# Where a small helical binder meets a LuxR family regulator

What does the target look like, and how does the starting design sit on it? The target is a LuxR family transcriptional regulator from Alphaproteobacteria, a class of protein that binds DNA to control genes. The chain shown may be only one domain of it.

Target sequence: MSSFAELRDACVAQYQSLGVTMISYHHLPPIGATDFRETLDVLTIGFPDDWVRNYLKKEYYKCDPITRLVYSRANPLRWSDVYDMPGLSAEERDYLNVLRAADFGDGLAIPLYGPMGRNGYNGFGFGKGAPHCDDHTMAELWISAQAAHLRYCHLLREQAAHSISLSKREKQVLEKILRGRSNPQIAQDTGVTLNTIDTYVRRIFDKLDVTDRTTAALRALALGLI

The binder is a minibinder of 82 residues, built from four helices joined by loops.

Starting design: SNKELSPEDLAKRKGFLFLMSAKLFKEIVGIFDAIFGGVENDEEFFIEQLKDEDNFADYEQWKSILKKNKSLRKFVRLILKN

Structure prediction before any mutation:
Amino acid sequence: MSSFAELRDACVAQYQSLGVTMISYHHLPPIGATDFRETLDVLTIGFPDDWVRNYLKKEYYKCDPITRLVYSRANPLRWSDVYDMPGLSAEERDYLNVLRAADFGDGLAIPLYGPMGRNGYNGFGFGKGAPHCDDHTMAELWISAQAAHLRYCHLLREQAAHSISLSKREKQVLEKILRGRSNPQIAQDTGVTLNTIDTYVRRIFDKLDVTDRTTAALRALALGLI
Amino acid sequence: SNKELSPEDLAKRKGFLFLMSAKLFKEIVGIFDAIFGGVENDEEFFIEQLKDEDNFADYEQWKSILKKNKSLRKFVRLILKN
Repeated sequence: MSSFAELRDACVAQYQSLGVTMISYHHLPPIGATDFRETLDVLTIGFPDDWVRNYLKKEYYKCDPITRLVYSRANPLRWSDVYDMPGLSAEERDYLNVLRAADFGDGLAIPLYGPMGRNGYNGFGFGKGAPHCDDHTMAELWISAQAAHLRYCHLLREQAAHSISLSKREKQVLEKILRGRSNPQIAQDTGVTLNTIDTYVRRIFDKLDVTDRTTAALRALALGLI
Repeated sequence: SNKELSPEDLAKRKGFLFLMSAKLFKEIVGIFDAIFGGVENDEEFFIEQLKDEDNFADYEQWKSILKKNKSLRKFVRLILKN
């Protein structure tokens, strides 16, 4: 697959052949990010438009527990398994009540793992009245979605290589930042002056349009620049 | 300290979560590479920090499913090819 459109069309056909009628795909925020809005630019297909608009308007992504629960288990979950889980906050339960009341039938939440912590999430709805999704179909969907996520990350990395250019030295500095090194420690590690490191960090911040070093490192990872 | 980590401690925790995520990714790539071959992994500068410790998911079922399901193998091969 050489384009996002070709990947999307192949994935939709595959998922539909397994009984899926509603698809959401999220590229999760970089590890440690607190702003989830950037990850909601990901594809939705088959969900009612008013559901998607209301989800965004109500900011349900801030209290939707499904992604957190899926990653804590490192395995897919059925929506039916999540509705009655203990230990959820009132806001999380309120969201799940809204999801249940939408009457989409059962669905799956699937964790996806990518290079450099570029993880993802697929939500799959089967539609009202659909048969129970068995474990074999769940595994086929997970394998399919995981392969698709790897291709998506590859294409995103190729796109970023055309849009933002970091020098070799800038990439080295970002890698040190990701590992928790301070500017003085990076200067010592690389044999350049602290002033030089400060200049690289400022250039990186300008290129990535960020204001803090943790966000800079995580954004560069999410874009495939390091 | 109490509820909040220092910037250095927060960065260390984020690095640990990154490495745990990379371990699961490495297992997945290993399965796809073993079955399809030529699956790219561009994380070489982080790979040497991963240990062969715990498996977090049962990917043995994936191997069995892929061996028995030609249609699924064709889809995955199509997706993973450049």

In the model, the binder's first helix runs past the target's strand residues Tyr113 to Pro115, with Phe18, Leu24, Phe25 and Ile28 facing that region. Phe32, in the loop that follows, rests against the target's Ile143, Gln146, Ala147 and Leu150. The second helix lies near the target's Met116. The third places Trp62, Ile65 and Leu66 around Ile143. The fourth sets Leu72, Phe75, Val76 and Ile79 against the target's helices, and the chain end reaches Met1 and Arg151.

All structures and binding effects described here are computed estimates, and no experiment has yet checked them.

## The fourth helix and the chain end

How should a variant with the substitutions L72H and K81A be labelled with respect to binding: gain, loss or neutral? Loss, and a large one, by prediction. The working design stays as it is. There, the binder's Leu72 sits in the fourth helix against the target's Glu140 and Ile143, while Lys81, in the closing loop, shares a backbone-to-backbone hydrogen bond with the target's Met1. With both residues changed, the model no longer settles on a trustworthy placement, so the new contacts cannot be read. One possible reason is that a flat ring fits this spot less well than leucine, but the pair does not show which substitution does the harm.

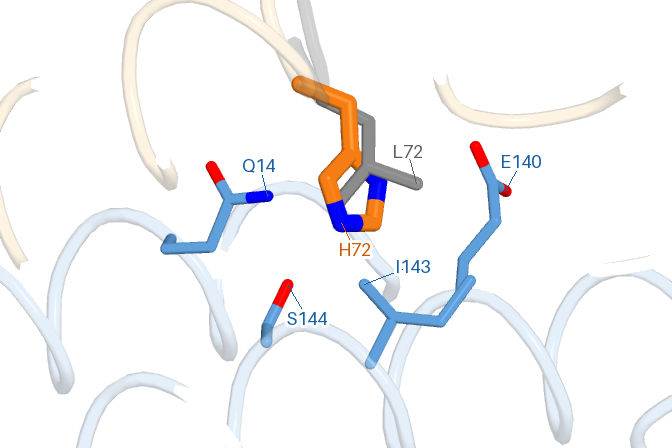
Close-up of L72H, with the old side chain in gray, the new one in orange and the target's Gln14, Glu140, Ile143 and Ser144 in blue. These views use one predicted model apiece and draw its polar contacts as dashes; the text goes by what most predictions agree on, which may be fewer bonds.

Is the variant combining L72F and K81I likely to gain or lose affinity for the target? It is likely to lose affinity, again by a wide margin in the predictions, and it is set aside. The starting contacts are the same: Leu72 beside the target's Glu140 and Ile143, and the backbone of Lys81 bonded to that of Met1. Once more the model gives no reliable placement. Phenylalanine is as greasy as leucine, so lost greasiness cannot be the common cause at position 72. The size and shape of the ring may matter, though position 81 also changes both times.

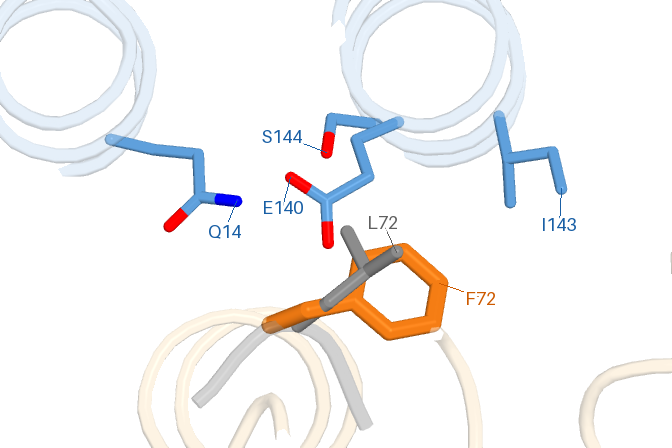
Close-up of L72F, with the target's Gln14, Glu140, Ile143 and Ser144.

## The first and third helices, and the loop at position 32

If K14Q and Y59F were adopted together, would they be worth keeping for binding? Yes, predicted binding improves with them, and both substitutions join the working design. In the first helix, Lys14 rests on the target's Gly32, and its replacement Gln14 touches Ile31 as well. In the third helix, Tyr59 has no lasting contact, whereas Phe59 lies against the target's Trp142. Elsewhere, the binder's Phe45 gains a contact with Arg179. Removing the tyrosine's polar hydroxyl plausibly suits a place beside an aromatic ring, but the gain belongs to the pair, not to either change alone.

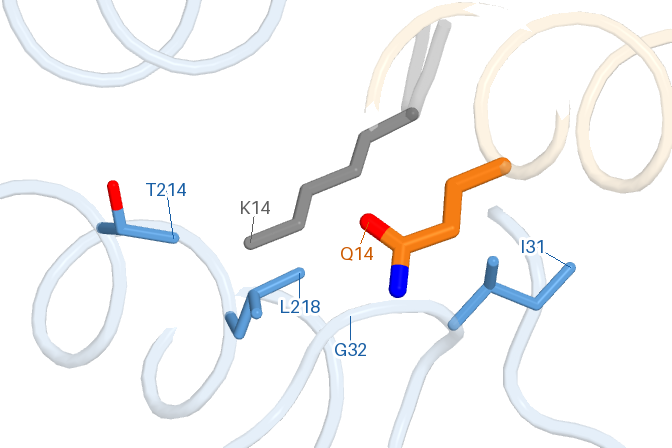
Close-up of K14Q, with the target's Ile31, Gly32, Thr214 and Leu218.

How should the variant with F32Y and W62H be labelled: gain, loss or neutral? Loss, predicted to be large, so neither substitution is kept. Phe32 lies in the loop after the first helix, against the target's Ile143, Gln146, Ala147 and Leu150. Tyr32 keeps the last three and adds a hydrogen bond from its side chain to the backbone of Ile143. Trp62, in the third helix, covers the target's Trp142, Ile143 and Gln146, and His62 gives up Gln146. Histidine is smaller and more polar than tryptophan, which may cost some cover, yet the surviving contacts do not account for so large a drop.

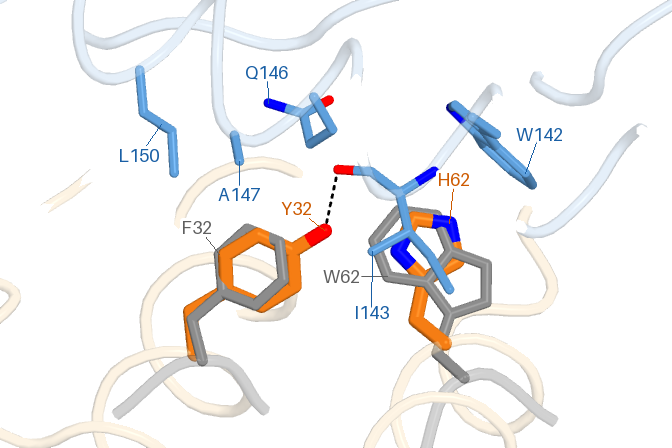
Close-up of F32Y and W62H, with the target's Trp142, Ile143, Gln146, Ala147 and Leu150.

## The second helix, the third helix and their surroundings

Is the variant with F46M and L78Q likely to gain or lose affinity? Likely neither, since its predicted affinity about holds, and the working design is unchanged. Phe46, in the second helix, touches the target's Met116 and Leu178, and Met46 keeps only Met116. Leu78, in the fourth helix, lies against the target's Met1, and Gln78 still does. Methionine is also a greasy side chain, which may be why so little is lost at position 46.

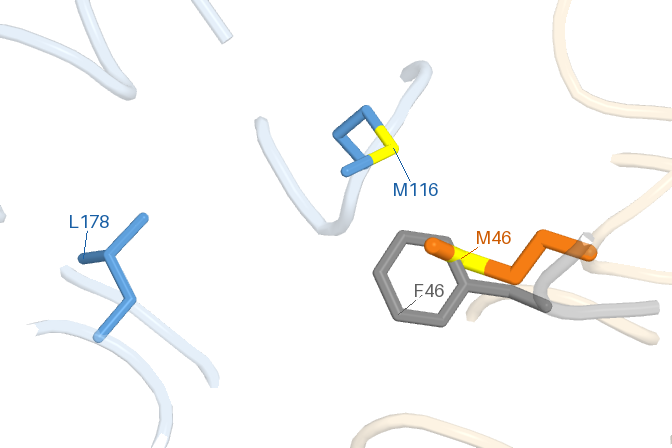
Close-up of F46M, with the target's Met116 and Leu178.

If I28T and F56L were adopted, would they be worth keeping for binding? Not especially, as predicted binding hardly changes, and they are not carried forward. In the first helix, Ile28 touches the target's Tyr113 and Gln146, and the smaller Thr28 keeps only Gln146. In the third helix, Phe56 rests on the target's Ala74. Leu56 loses that contact, but its backbone forms a hydrogen bond to Asn75, as does the backbone of the binder's Asp58. These gains may offset the lost packing.

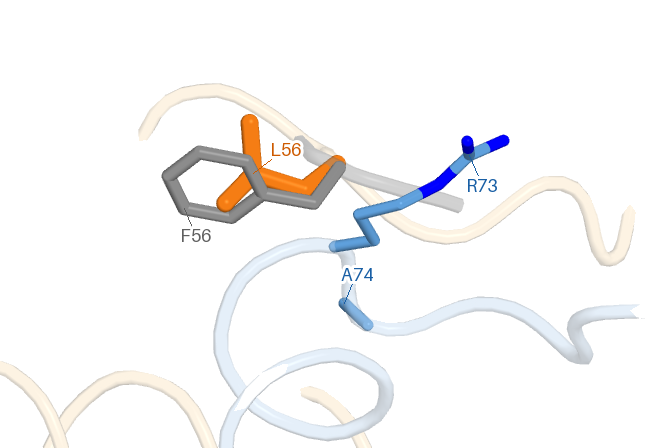
Close-up of F56L, with the target's Arg73 and Ala74.

How should the variant with D42T and N69D be labelled for binding? Neutral, by prediction, so the working design stands. Asp42, in a loop, forms a salt bridge with the target's Arg157, and uncharged Thr42 keeps only a faint contact there. Asn69, in the loop before the fourth helix, hydrogen-bonds to the target's Glu140, and Asp69 brings a second negative charge close to it. Both changes look unfavorable on simple charge grounds, and the contacts do not explain why the prediction shows no cost.

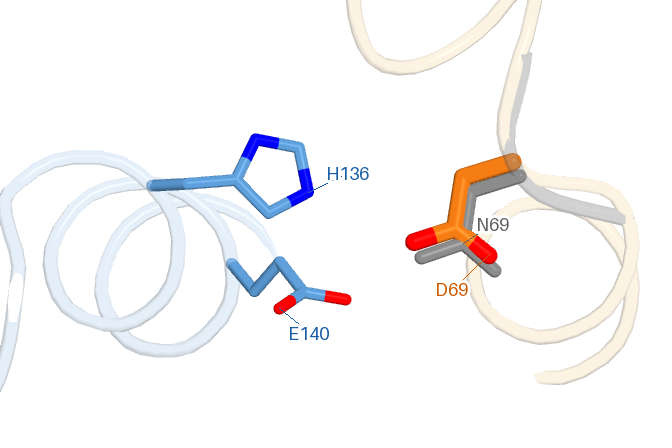
Close-up of N69D, with the target's His136 and Glu140.

Is the variant carrying F56M and I79R likely to gain or lose affinity? It is likely to lose affinity, and the predicted loss is large, so the working design keeps Phe56 and Ile79. Phe56 rests on the target's Ala74. Ile79, in the fourth helix, sits among the target's Met1, Leu7, Ala147 and Arg151, and its backbone also hydrogen-bonds to Arg151. The variant has no dependable modelled placement. A positive charge at position 79 would enter a largely greasy setting near another positive charge, a plausible source of trouble, though F56M is not ruled out.

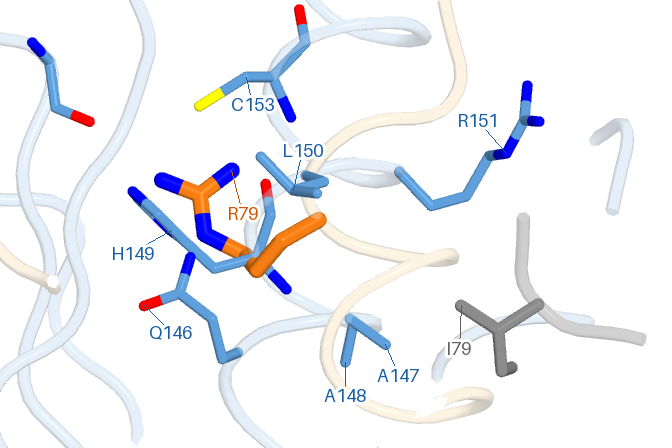
Close-up of I79R, with the variant laid onto the earlier design's pose and target residues including Gln146, Ala147, Leu150 and Arg151.

## The loop at position 32 and the start of the chain

If S1T and F32I were adopted, would they be worth keeping for binding? No, predicted binding declines, and the working design is retained. Residue 1 has no steady contact with the target as either serine or threonine. Phe32 lies against the target's Ile143, Gln146, Ala147 and Leu150, while Ile32 keeps only a marginal contact with Leu150. Glu43, in the second helix, also loses its contacts with the target's Pro115 and Met116, including a hydrogen bond to the Met116 backbone. The smaller isoleucine probably fills less of the space that phenylalanine covers.

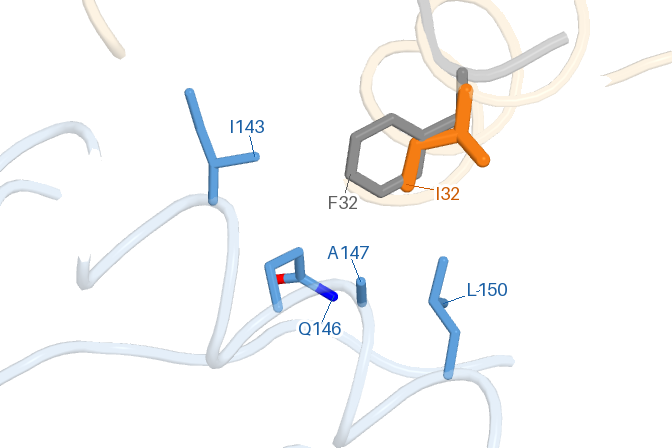
Close-up of F32I, with the target's Ile143, Gln146, Ala147 and Leu150.

How should the variant with S6D and F32E be labelled: gain, loss or neutral? Gain, and a large one, by prediction, so both substitutions enter the working design. Residue 6, in the opening loop, has no steady contact before or after. Phe32 has its four greasy-patch contacts, and Glu32 has none. The whole binder shifts on the target. The backbones of Ser1 and Asn2 now hydrogen-bond to the target's Asn75 and Arg73, and Glu4 forms a salt bridge with Arg68, while Phe18 leaves Met116 and Gly117 and Leu24 leaves Tyr113. A charged glutamate is ill suited to a greasy patch, which may favor the new placement, but the two substitutions are not separated.

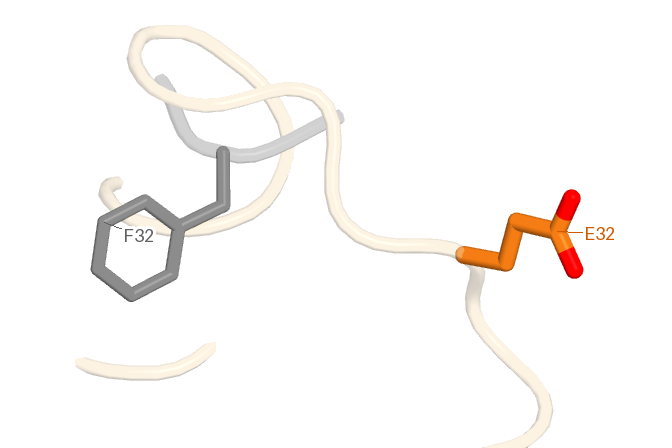
Close-up of F32E, with the old binder laid onto the new pose and no target residue near enough to be drawn.

## The first helix and the loop beyond it

Is the variant with A34R and L78I likely to gain or lose affinity? Likely neither, with predicted affinity about the same, and the working design stays. Ala34, in the loop after the first helix, only grazes the target's His154 and Arg157. With Arg34, the residue's backbone hydrogen-bonds to Arg157, but the similar bond from the backbone of Ile35 disappears. Ile78 has a fainter contact with the target's Met1 than Leu78 does. The exchange of one backbone bond for another fits a level result.

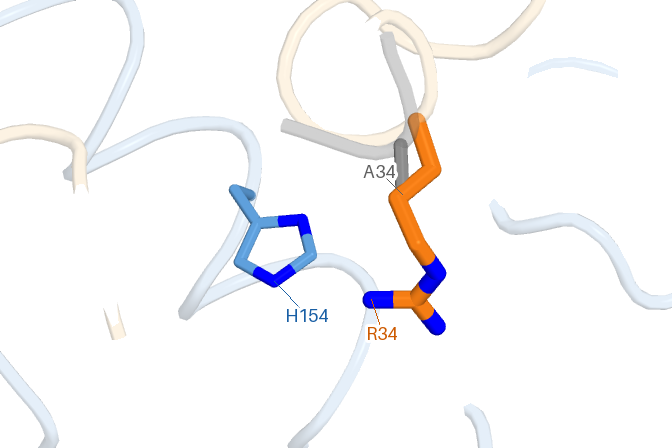
Close-up of A34R, with the target's His154.

If F18Y and F36D were adopted, would they be worth keeping for binding? Not especially, because predicted binding is nearly level, and neither is carried forward. In the shifted pose Phe18 touches the target's Tyr113, Gly114, Pro115 and Leu150, and Tyr18 keeps all four. Phe36, in the following loop, rests on Leu150. Asp36 instead meets Pro115 and forms a salt bridge with Arg157, a natural pairing of opposite charges. Lys81 gains a backbone-to-backbone bond with Met1, but Ile35 loses His154 and its backbone bond to Arg157, so gains and losses may cancel.

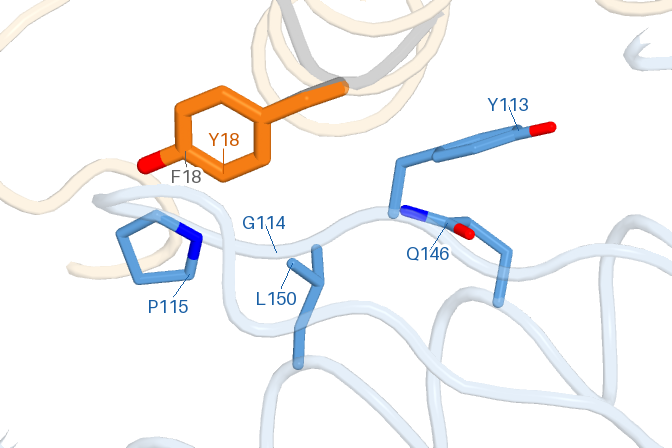
Close-up of F18Y, with the target's Tyr113, Gly114, Pro115, Gln146 and Leu150.

How should the variant with S1N and F18V be labelled for binding? Neutral, by prediction, and the working design is unchanged. Residue 1 keeps its backbone hydrogen bond to the target's Asn75, which does not depend directly on the side chain. Val18 holds on to Tyr113 and Gly114 but gives up Pro115 and Leu150. The binder's Val39 picks up a contact with Pro115, which may make up for part of the smaller side chain's lost reach.

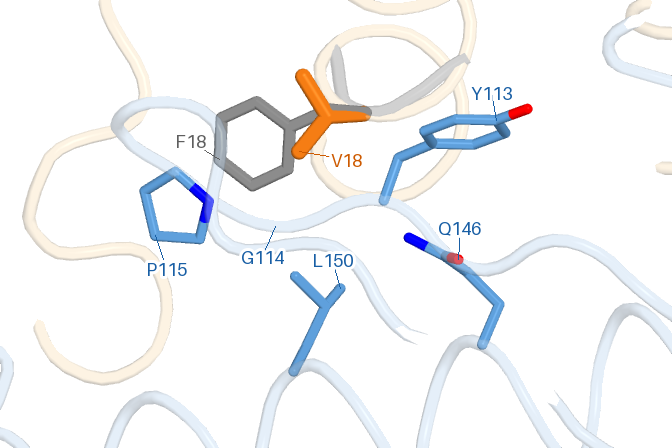
Close-up of F18V, with the target's Tyr113, Gly114, Pro115, Gln146 and Leu150.

## The two ends of the chain

Is the variant with E4K and F75E likely to gain or lose affinity? It is likely to lose affinity, with a large predicted drop, so Glu4 and Phe75 remain. Glu4 forms a salt bridge with the target's Arg68, hydrogen-bonds to Ser72 and touches Leu69, whereas Lys4 has no steady contact. Phe75, in the fourth helix, meets the target's Cys11, Gln14 and Ser144, and Glu75 keeps only Gln14. The pose shifts, and Arg13 loses its hydrogen bonds to Asn75 and the Ala74 backbone. Lysine would put like charge near Arg68, and glutamate is a poor substitute for a greasy ring, but their shares of the loss are unknown.

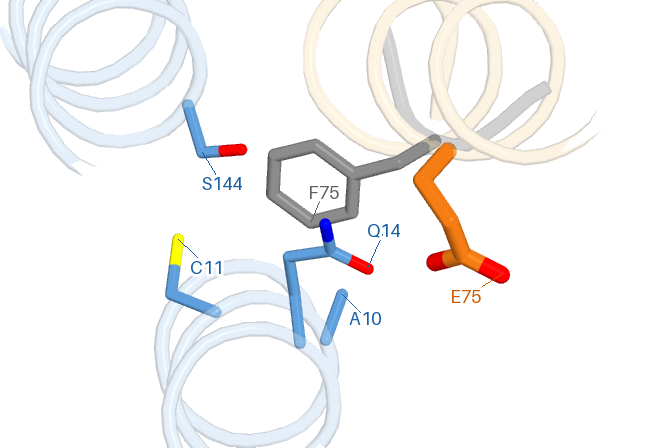
Close-up of F75E, with the target's Ala10, Cys11, Gln14 and Ser144.

If L78W and N82Y were adopted, would they be worth keeping for binding? Not especially, since predicted binding barely moves, and the working design holds. Leu78 touches the target's Met1, and the larger Trp78 reaches Ala10 too. Asn82, the last residue, hydrogen-bonds to the target's Arg151, while Tyr82 makes only weak contact with Met1, Ser2 and Arg151. The added contact at one position may balance the lost bond at the other.

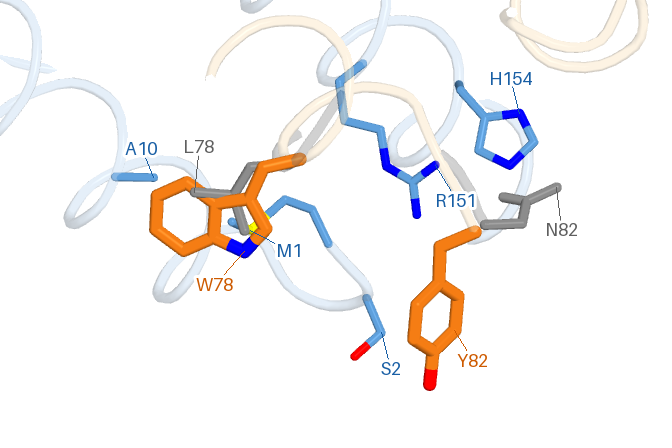
Close-up of L78W and N82Y, with the target's Met1, Ser2, Ala10, Arg151 and His154.

How should the variant with A34K and L78N be labelled: gain, loss or neutral? Neutral, by prediction, and the working design is kept. Lys34 has the same slight contact with the target's His154 and Arg157 as Ala34. Asn78 has only light contact with Met1 and Ala10, where Leu78 rests more firmly on Met1. Both positions seem to lie at the margin of the interface, which would fit the small effect.

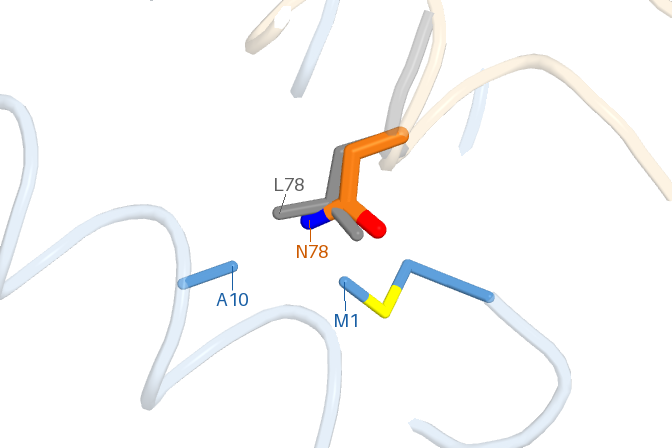
Close-up of L78N, with the target's Met1 and Ala10.

## The whole interface and what it asks for

Which design is the best overall? It is the starting design with K14Q, Y59F, S6D and F32E, predicted to bind far better than the start.

Final design: SNKELDPEDLAKRQGFLFLMSAKLFKEIVGIEDAIFGGVENDEEFFIEQLKDEDNFADFEQWKSILKKNKSLRKFVRLILKN

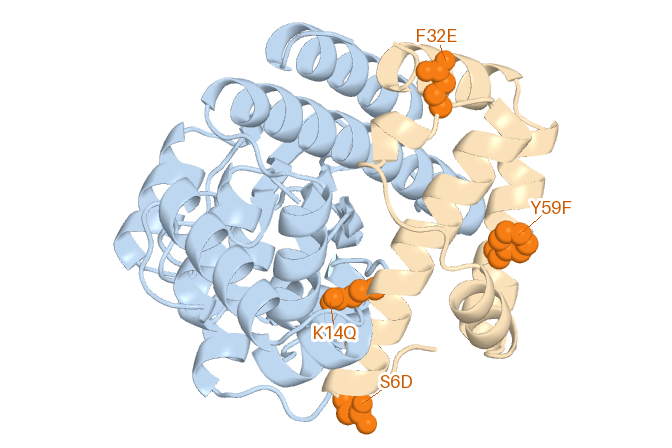
The whole final complex, with the target in pale blue, the binder in pale orange and the side chains that differ from the start as orange spheres.

What does this target want from a binder? The predictions favor a greasy core facing the target's Ile143, Ala147 and Leu150, supplied here by Phe25, Trp62, Ile65, Leu66, Leu72, Val76 and Leu80. Leucine at 72 is the safer choice, since both ring-bearing replacements come with large losses, though always alongside a change at 81. Phe75 and Ile79 are also best left greasy, because a charge at either accompanies a large loss, again in pairs. Trp62 deserves similar caution.

The opening loop favors a negative charge at position 4, facing Arg68, with backbone bonds from residues 1 and 2 alongside. Position 32 depends on the pose: phenylalanine covers the greasy patch in the first placement, while glutamate goes with the shifted and better one, where it touches nothing. In that final pose Gln14 meets Tyr113, and Phe59 no longer shows a steady contact, so the earlier explanation for its benefit may not carry over.

Where is there freedom? Position 18 accepts tyrosine or valine, position 34 accepts arginine or lysine, and position 78 accepts several kinds of side chain, all with little predicted change in the pairs examined. The predictions advise against placing charge in the greasy core or reversing the charge opposite Arg68, and they suggest spending new changes at the margins first.